# Fitting a nanobody to a HEAT repeat surface

A helical surface that mixes greasy and charged side chains poses a double problem: a binder must cover the greasy ones without burying a charge that has no partner. Here that surface belongs to a HEAT repeat domain-containing protein from a Cloacimonadota bacterium. All structures and binding outcomes below are computed estimates, not measurements.

Target: MKKDIKEEFIHLSLRYIDGIKNGPLSRSNAACKKLRQICKVKCESDDKGHKFFSELIAHDEPAVRLWAATFLYLSDPIAATAEFQALEKLRVSHVSAFAFGSLLDIKNGNYKIIFD

Starting nanobody: QVQLQESGGGLVQAGGSLRLSCAASGRTSSIYVMGWFRQAPGKEREFVAAVELENGDTYNADSVKGRFTISRDNAKNTVSLQMNSLKPEDTAVYYCAARTPSGRPGEFYDYWGQGTQVTVSS

A model of the two together, with the target as the first chain:
């Protein structure tokens, strides 16, 4: 495919949150599965996706930053944690609750990235 | 394990109010977010509201903002959904959900209740 993988990540992140907010939830589940597939490839690269996800945590859309931070944790847990903290403070429906959950998992030593 | 039990569903006229409750039991000390989802006939399950149990911060779907209020009870194992100004479009099965450590990105809620029916007549 000739598609820019960064543009696909952005599109899928927005589709994910749209399905949560507006339905159907199956749209979110499908987007989530594809995001994990893309991120697995990036996390298996030489820099563990550090450059790819670091660029994406600067995106304007909170849902994009949420997904980028989720996988950035593998290569840069300090930066990922800082982004989850910023997302929590935004009070954006679902995104902030997800960020809070991720922060709690990090605090308790339970944060895991599962690609399947 | 965690079990979730909803209560308070029923039939109500448009413009009326209803209060749903969800009680969590089992290994509840690990629960850090509880929330409500709903599923109308022929539609997919959609988010309604959630509360962070440690600090009490709440989140609402735009479609219910100003009308529905999620709250936690003193025991922190029970959450309620106060539903005011009900519309026929709010007719759905309402599910309680809880988040515990799970480690799977994008799957935010680990445990679900069986659901309670809310029917809003015109």
């Amino acid at each position: 495919m000739k598609k820019d993988i960064k543009e696909e990540f952005i599109h899928l992140s927005l589709r994910y949150i749209d399905g949560i907010k507006n339905g159907p939830l199956s749209r979110s589940n499908a987007a989530c599965k594809k995001l994990r597939q893309i991120c697995k490839v990036k996390c298996e690269s030489d820099d563990k996706g550090h450059k790819f996800f670091s660029e994406l945590i600067a995106h304007d859309e909170p849902a994009v930053r949420l997904w980028a931070a989720t996988f950035l944790y593998l290569s840069d847990p300090i930066a990922a944690t800082a982004e989850f903290q910023a997302l929590e403070k935004l009070r954006v429906s679902h995104v902030s609750a997800f960020a809070f959950g991720s922060l709690l998992d990090i605090k308790n030593g339970n944060y895991k990235i599962i690609f399947d | 394990q965690v079990q979730l039990q909803e209560s308070g569903g029923g039939l109500v006229q448009a413009g009326g109010s209803l209060r749903l409750s969800c009680a969590a039991s089992g290994r509840t000390s690990s629960i850090y977010v509880m929330g409500w989802f709903r599923q109308a006939p022929g539609k997919e399950r959609e988010f309604v509201a959630a509360v962070e149990l440690e600090n009490g911060d709440t989140y609402n779907a735009d479609s219910v903002k100003g009308r529905f209020t999620i709250s936690r009870d003193n025991a922190k194992n029970t959450v309620s959904l106060q539903m005011n100004s009900l519309k026929p479009e709010d007719t759905a099965v309402y599910y309680c959900a809880a988040r515990t450590p799970s480690g799977r990105p994008g799957e935010f809620y680990d445990y679900w209740g069986q659901g309670t029916q809310v029917t809003v007549s015109s």

Numbering is sequential along each chain, with no antibody scheme. Each step changes the incumbent, the best design so far. Changed residues are the binder's, and the partners they touch are the target's.

## The three CDR loops

Step 1 changes tyrosine 32 to leucine in CDR1, with glutamate 107 to arginine and phenylalanine 108 to isoleucine in CDR3. The starting design has no reliable pose, so their contacts are unknown. Is this a gain-of-binding variant?

Result: No, predicted binding falls. There is still no dependable pose to explain why.

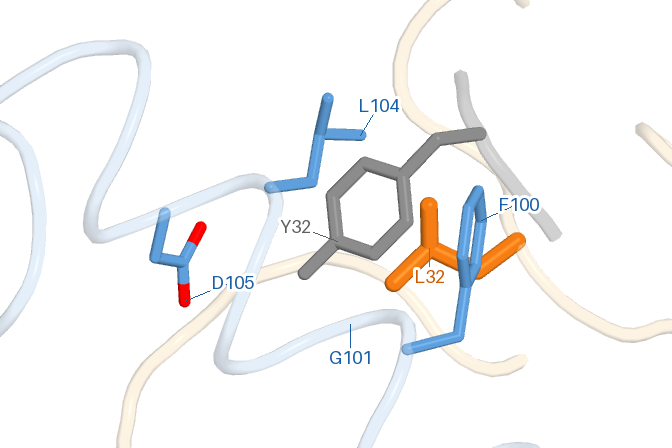
Tyrosine 32 to leucine near Phe100 and Leu104, with the old side chain gray, the new orange and target residues blue. Only one of the repeated predictions is pictured each time, with dashes for its possible hydrogen bonds; the discussion ignores those that don't recur across predictions.

Step 2 changes glutamate 54 to arginine in CDR2 and glycine 103 to arginine in CDR3, again without known contacts. Does binding go down?

Result: No, predicted binding rises sharply, making this the incumbent. Arg54 forms a salt bridge with Glu88 and packs against Phe100, while Arg103 finds no steady partner. Removing a negative charge near Glu88 may help, though neither change is tested alone.

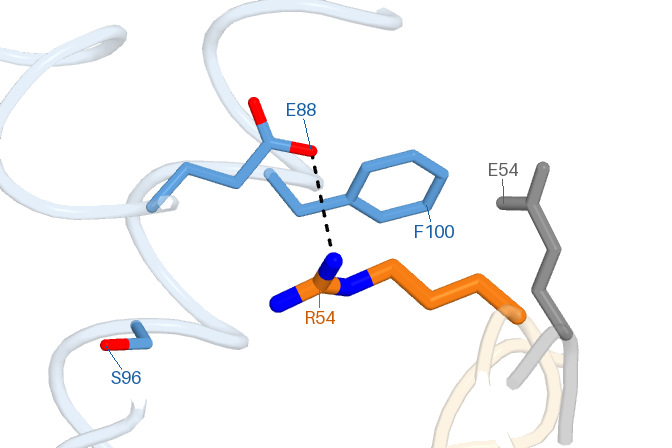
Glutamate 54 to arginine near Glu88 and Phe100, with the old binder overlaid on the new pose.

Step 3 changes tyrosine 32 to glutamine and, in CDR3, serine 102 to threonine. The tyrosine rests on Ala97, Phe100 and Gly101; the serine hydrogen-bonds to Asp105. Could this boost binding?

Result: No, predicted binding drops steeply. No reliable pose remains, perhaps because glutamine cannot cover that nonpolar patch as a ring does.

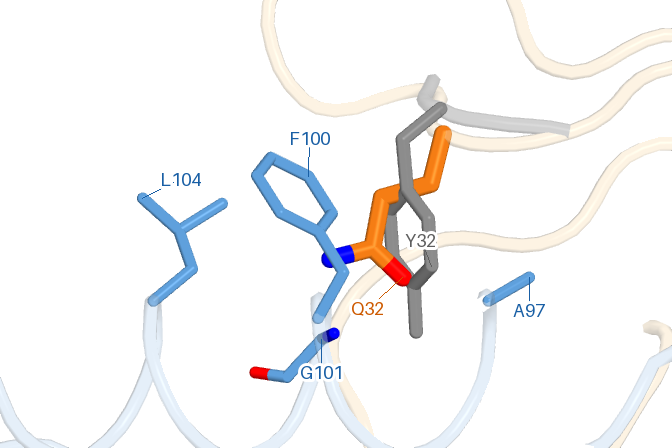
Tyrosine 32 to glutamine, overlaid on the earlier pose by Ala97 and Phe100.

## CDR2 and the middle of CDR3

Step 4 changes arginine 54 to lysine, asparagine 55 to glutamine and serine 102 to asparagine. The originals respectively pair with Glu88, graze Arg91 and bond to Asp105. Is binding worse or better?

Result: Much worse, the model predicts. The pose shifts, Lys54 has no steady contact and Asn102 leaves Asp105. Keeping a positive charge at 54 is apparently not enough.

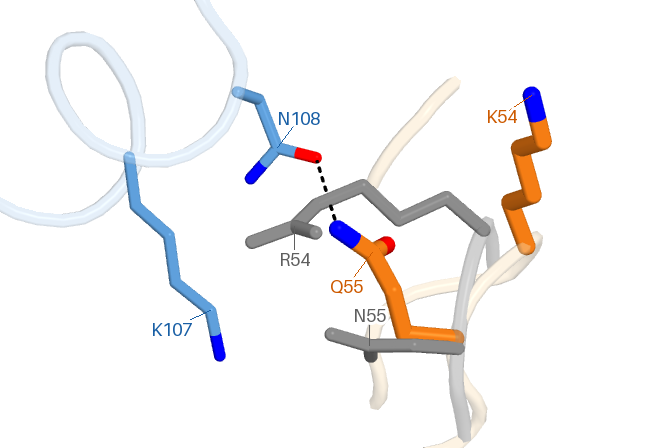
Arginine 54 to lysine and asparagine 55 to glutamine near Lys107 and Asn108, with the old binder overlaid.

Step 5 changes glutamate 52 to valine, arginine 99 to methionine and serine 102 to lysine. Glu52 in CDR2 packs on Ala97, Arg99 in CDR3 brushes Phe98, and Ser102 holds Asp105. True or false: this strengthens binding?

Result: False; predicted binding is far weaker, with no settled pose. Lysine could in principle pair with Asp105, but may be too long here.

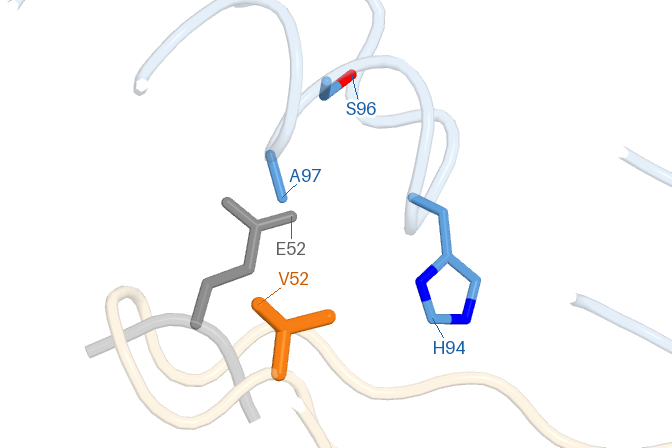
Glutamate 52 to valine near His94 and Ala97.

Step 6 changes arginine 54 to glutamate, arginine 104 to methionine and proline 105 to phenylalanine. Arg54 pairs with Glu88. In CDR3, Arg104 grazes Ile114, while Pro105 packs on Trp67 and Ile114 and its backbone bonds to Arg36. Does this variant gain binding?

Result: No, it loses heavily in the prediction and has no trustworthy pose. Renewed repulsion from Glu88 is one plausible cause.

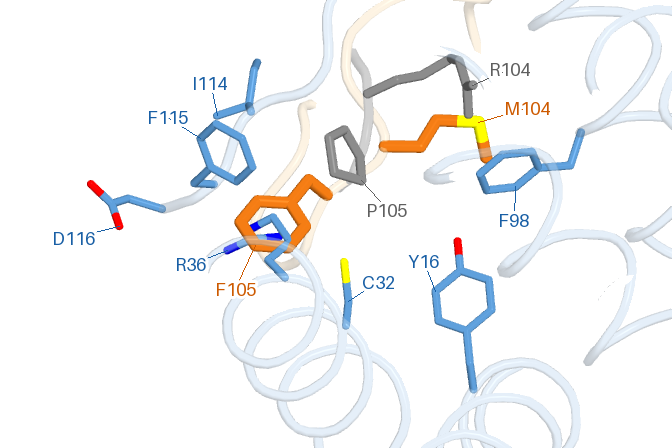
Proline 105 to phenylalanine and arginine 104 to methionine, overlaid on the earlier pose by Arg36 and Ile114.

## The far end of CDR3 and its neighbors

Step 7 changes aspartate 57 to threonine and phenylalanine 108 to tryptophan. The CDR2 aspartate forms a salt bridge with Arg91; the phenylalanine nestles against Ile20, His94 and Phe98. Does binding go down?

Result: Yes, predicted binding falls a long way, and the pose becomes uncertain. Threonine cannot supply the charge, and tryptophan may be too bulky.

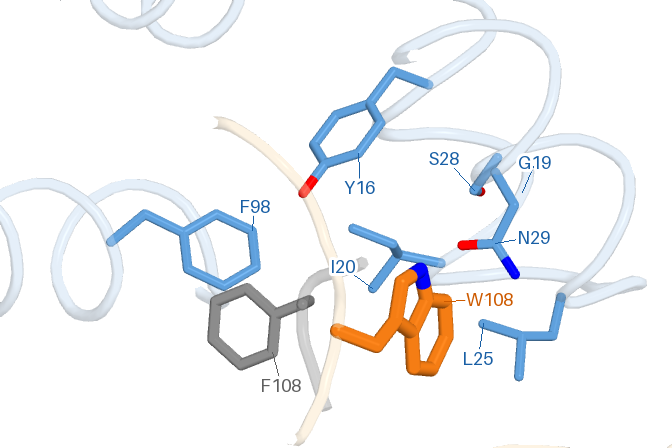
Phenylalanine 108 to tryptophan near Ile20 and Phe98.

Step 8 changes tyrosine 32 to histidine and glutamate 107 to leucine. Tyr32 covers the Phe100 patch, and Glu107 hydrogen-bonds to Asn29. Could this improve binding?

Result: No, predicted binding is greatly reduced. The nanobody docks differently, with His32 at Asn110 and Leu107 at Cys32. Leucine's side chain cannot hydrogen-bond, which may help unseat the earlier pose.

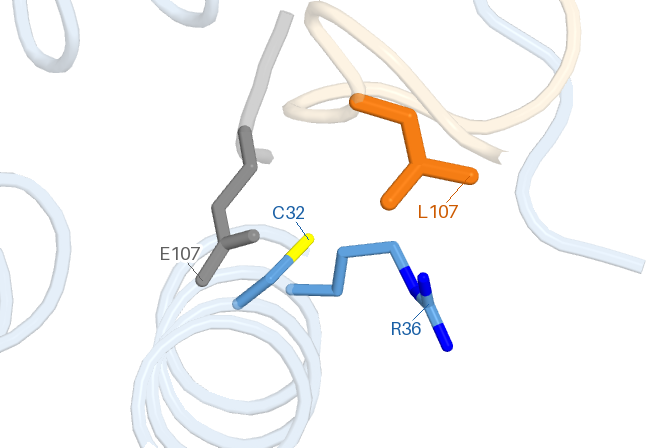
Glutamate 107 to leucine near Cys32 and Arg36, with the old binder overlaid.

Step 9 changes arginine 99 to glutamine, proline 105 to methionine and phenylalanine 108 to glutamate. The originals touch Phe98 lightly, the Trp67 patch and the Ile20 pocket, respectively. Worse or better?

Result: Far worse, by prediction. Met105 reaches Leu66, Trp67 and Thr70, but the pose slides and contacts with Lys21, Asn29 and His94 disappear. Glu108 puts a charge against greasy Ile20 and Phe98, probably at a cost.

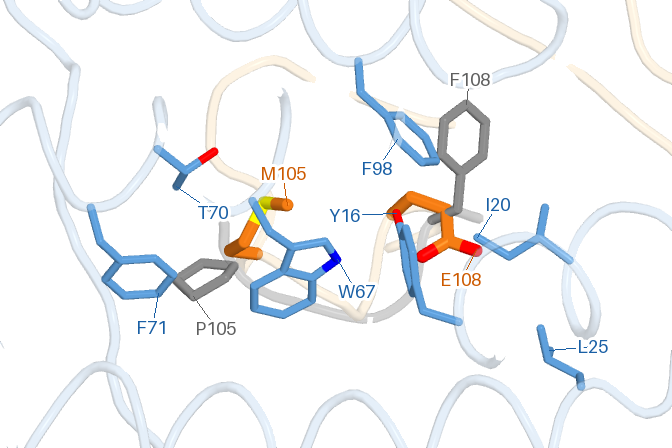
Proline 105 to methionine and phenylalanine 108 to glutamate near Trp67, Ile20 and Phe98.

Step 10 changes asparagine 55 to tyrosine and glutamate 107 to valine. Asn55 only skims Arg91, whereas Glu107 bonds to Asn29. True or false: binding strengthens?

Result: False; computed binding weakens greatly, leaving no clear pose. Losing the polar partner for Asn29 may again matter.

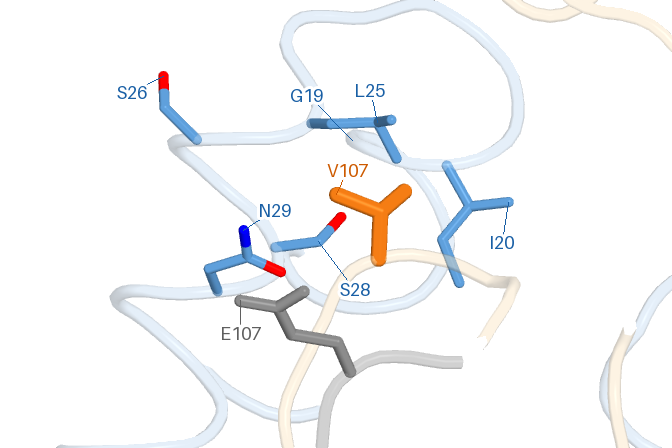
Glutamate 107 to valine, overlaid on the earlier pose by Leu25 and Asn29.

Step 11 changes alanine 50 to isoleucine in CDR2 and glycine 106 to proline in CDR3. The alanine grazes His94, and the glycine's backbone bonds to Tyr16. Is this a gain of binding?

Result: No, a large predicted loss. In a different pose, Ile50 meets Phe100 and Pro106 meets Trp67 and Thr70. Proline restricts the backbone and lacks an amide hydrogen, so it may disrupt the loop.

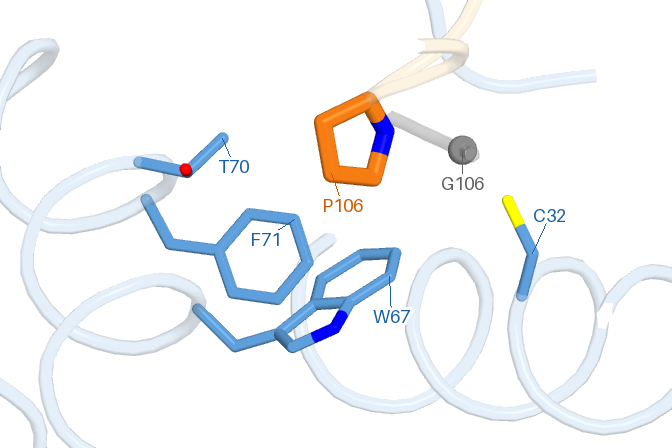
Glycine 106 to proline near Trp67 and Thr70, with the old binder overlaid.

Step 12 changes arginine 99 to methionine, arginine 104 to leucine and glycine 106 to valine. The arginines lightly touch Phe98 and Ile114, and the glycine bonds to Tyr16. Does binding drop?

Result: Yes, steeply in the model. The new leucine packs on Thr70, Phe98 and Tyr111, but Val106 loses the Tyr16 bond. There may be little room for a side chain at 106.

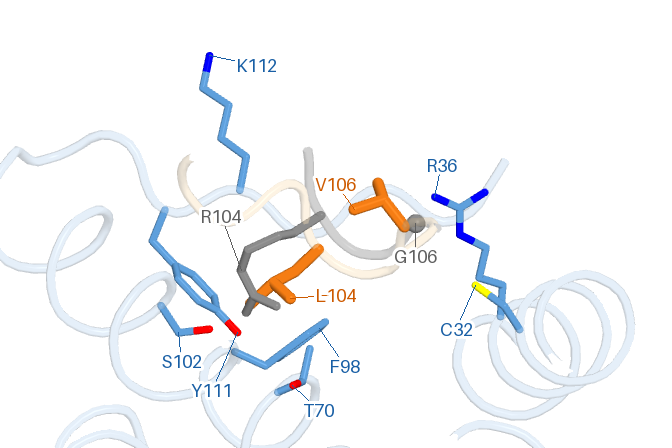
Arginine 104 to leucine and glycine 106 to valine near Arg36, Thr70 and Phe98.

Step 13 changes arginine 104 to alanine and phenylalanine 108 to leucine. Arg104 skims Ile114, while Phe108 spans Ile20, His94 and Phe98. Could smaller side chains boost binding?

Result: No, predicted binding is much reduced. Ala104 packs on Ile114, and Leu108 touches Ile20 and Leu25 but loses His94 and Phe98. That pocket may need a flat ring as well as greasiness.

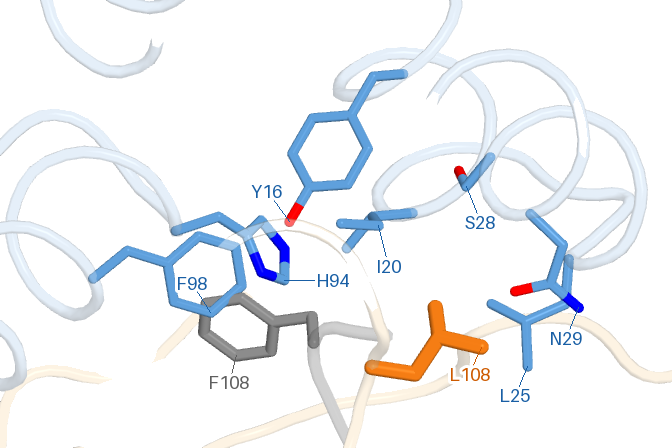
Phenylalanine 108 to leucine near Ile20, Leu25 and Phe98.

## CDR3 around the target's Trp67 and Phe98

Step 14 changes serine 102 to glycine and proline 105 to phenylalanine. Ser102 bonds to Asp105 through side chain and backbone, and Pro105 lies on Trp67 and Ile114. Is binding worse or better?

Result: Better, by prediction, so this becomes the incumbent. Gly102 keeps the backbone bond, suggesting the hydroxyl is dispensable. Phe105 keeps its backbone bond to Arg36 and spreads over Arg36, Trp67, Thr70 and Ile113. That coverage may help, although the same change accompanies a loss in step 6.

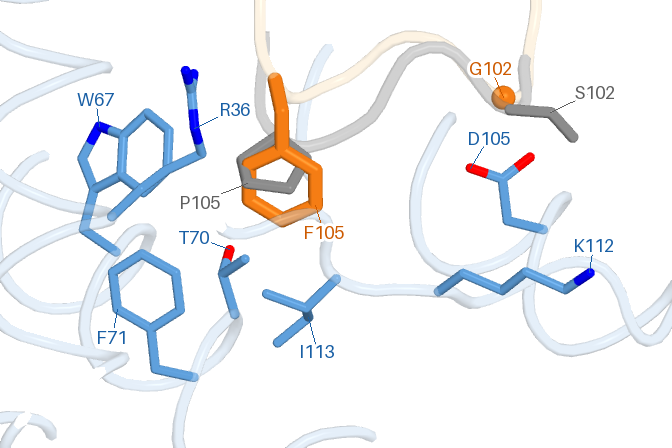
Proline 105 to phenylalanine and serine 102 to glycine near Trp67, Ile113 and Asp105.

Step 15 changes glycine 106 to serine and phenylalanine 108 to tyrosine. Gly106 now skims Tyr16, Asn29, Cys32 and Arg36; Phe108 fills its usual pocket. True or false: these hydroxyls strengthen binding?

Result: False; modelled binding is far weaker. Tyr108 keeps the same neighbors, but hydrogen bonds elsewhere to Glu88 and His94 vanish. The local contacts do not explain so large a loss.

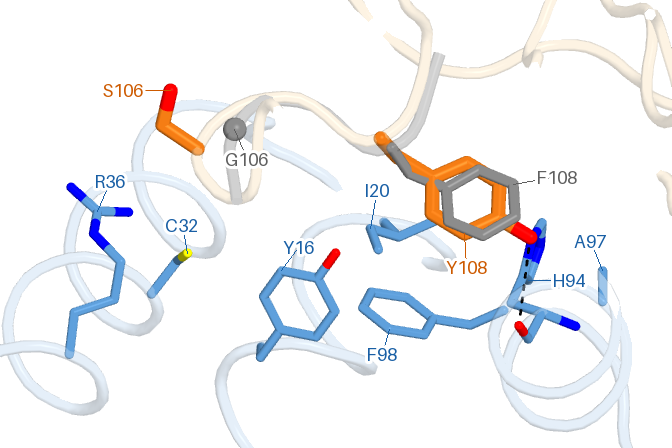
Phenylalanine 108 to tyrosine and glycine 106 to serine near Ile20, Phe98 and Arg36.

Step 16 changes tyrosine 32 to phenylalanine, arginine 99 to tyrosine and phenylalanine 105 to arginine. The originals cover the Phe100 patch, brush Phe98, and lie against Arg36 and Trp67, respectively. Does this variant gain binding?

Result: No, it suffers a large predicted loss. Phe32 still reaches Phe100, but the pose shifts and Arg105 makes only glancing contact, possibly repelled by the target's Arg36.

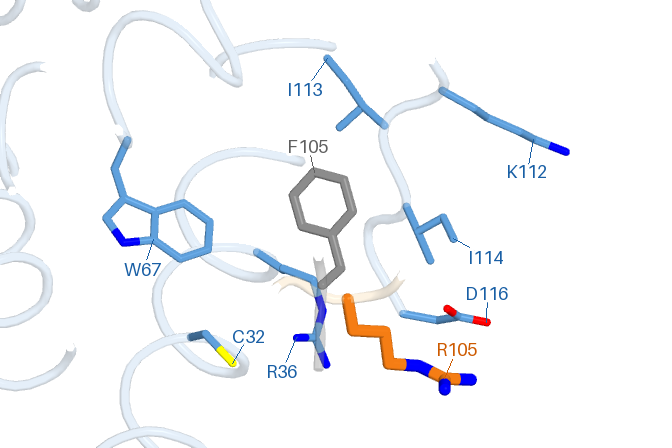
Phenylalanine 105 to arginine near Arg36 and Trp67.

Step 17 changes arginine 99 to glutamine and phenylalanine 108 to glutamine. Both originals touch Phe98, the arginine only lightly. Does binding go down?

Result: Yes, predicted binding plunges and no firm pose survives. Glutamine probably suits the largely nonpolar pocket around 108 poorly.

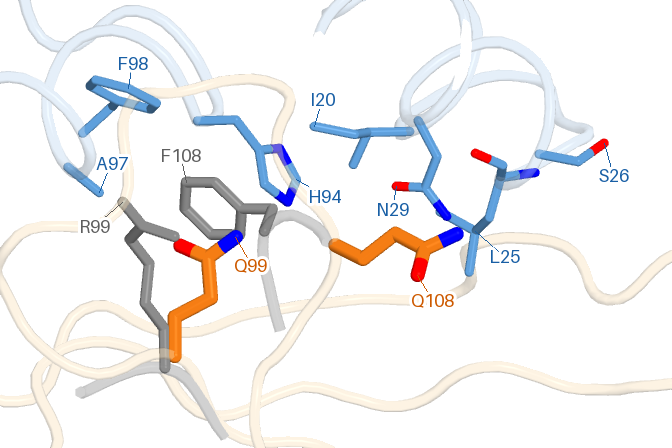
Phenylalanine 108 and arginine 99 to glutamine, overlaid on the earlier pose by Ile20 and Phe98.

Step 18 changes arginine 104 to serine and phenylalanine 105 to leucine. Arg104 has no steady partner here, and Phe105 covers the Trp67 patch. Could this boost binding?

Result: No, predicted binding stays about level, and the incumbent stands. Ser104 grazes Lys112, while Leu105 covers the same patch plus Phe71, suggesting that this position needs no ring.

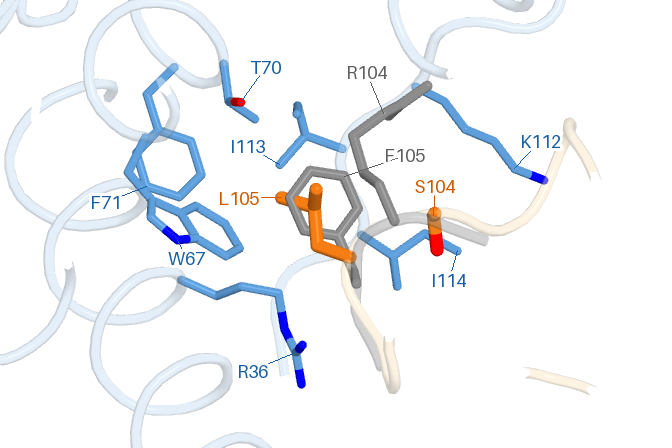
Phenylalanine 105 to leucine and arginine 104 to serine near Trp67, Phe71 and Lys112.

Step 19 changes arginine 54 to histidine, proline 101 to isoleucine and phenylalanine 105 to asparagine. Arg54 engages Glu88 and Phe100, Pro101 in CDR3 brushes Leu104 and Asp105, and Phe105 covers the Trp67 patch. Worse or better?

Result: Better in the prediction, giving a new incumbent. His54 keeps Phe100 without the salt bridge, and Ile101 packs on Leu104. Asn105 retains Trp67, Thr70 and Ile113 and hydrogen-bonds to the backbone of Ile114. The binder's Arg104 now engages Asn110 and Lys112. These additions may outweigh the lost Glu88 and Arg36 bonds, but no change can take sole credit.

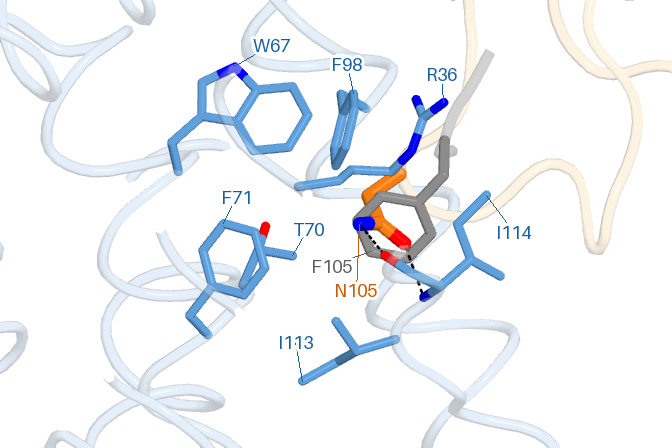
Phenylalanine 105 to asparagine near Trp67, Thr70 and Ile114.

## What this target wants

The best design comes from step 19, with a confident modelled interface and predicted binding far above the start. It carries His54, Ile101, Gly102, Arg103 and Asn105.

Final nanobody: QVQLQESGGGLVQAGGSLRLSCAASGRTSSIYVMGWFRQAPGKEREFVAAVELHNGDTYNADSVKGRFTISRDNAKNTVSLQMNSLKPEDTAVYYCAARTIGRRNGEFYDYWGQGTQVTVSS

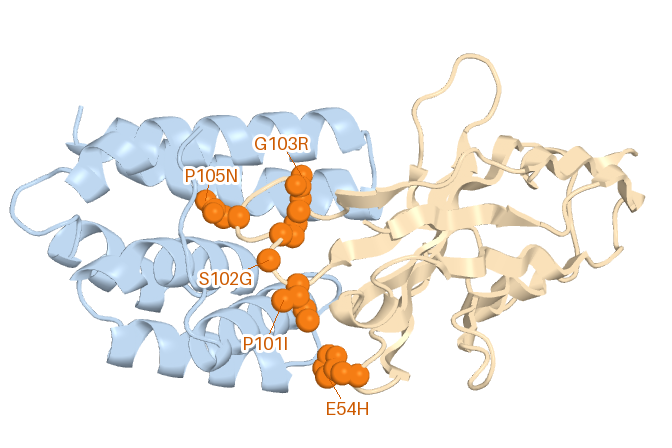
The final complex, with the target pale blue, the binder pale orange and changed side chains as orange spheres.

Because changes come in groups, each preference is an inference. The predictions favor keeping the binder's Phe108 against Ile20, His94 and Phe98, and its Tyr32 over Phe100 and Gly101. They also favor keeping Asp57 paired with Arg91, Glu107 beside Asn29, and glycine at 106. Beyond the loops, framework residues Phe37 and Trp112 cover the target's Leu25, and Phe47 meets Lys21 and His94.

Binder position 54 does well with histidine or arginine against Phe100. Position 101 accepts a nonpolar side chain against Leu104, and 102 seems to need a small residue whose backbone reaches Asp105. Position 105 accommodates uncharged phenylalanine, leucine or asparagine on Trp67, Thr70 and Ile113.

The predictions argue against an acid at 54, a positive charge at 105, larger residues at 102 or 106, greasy replacements at 107, and every substitute tried for Tyr32 or Phe108.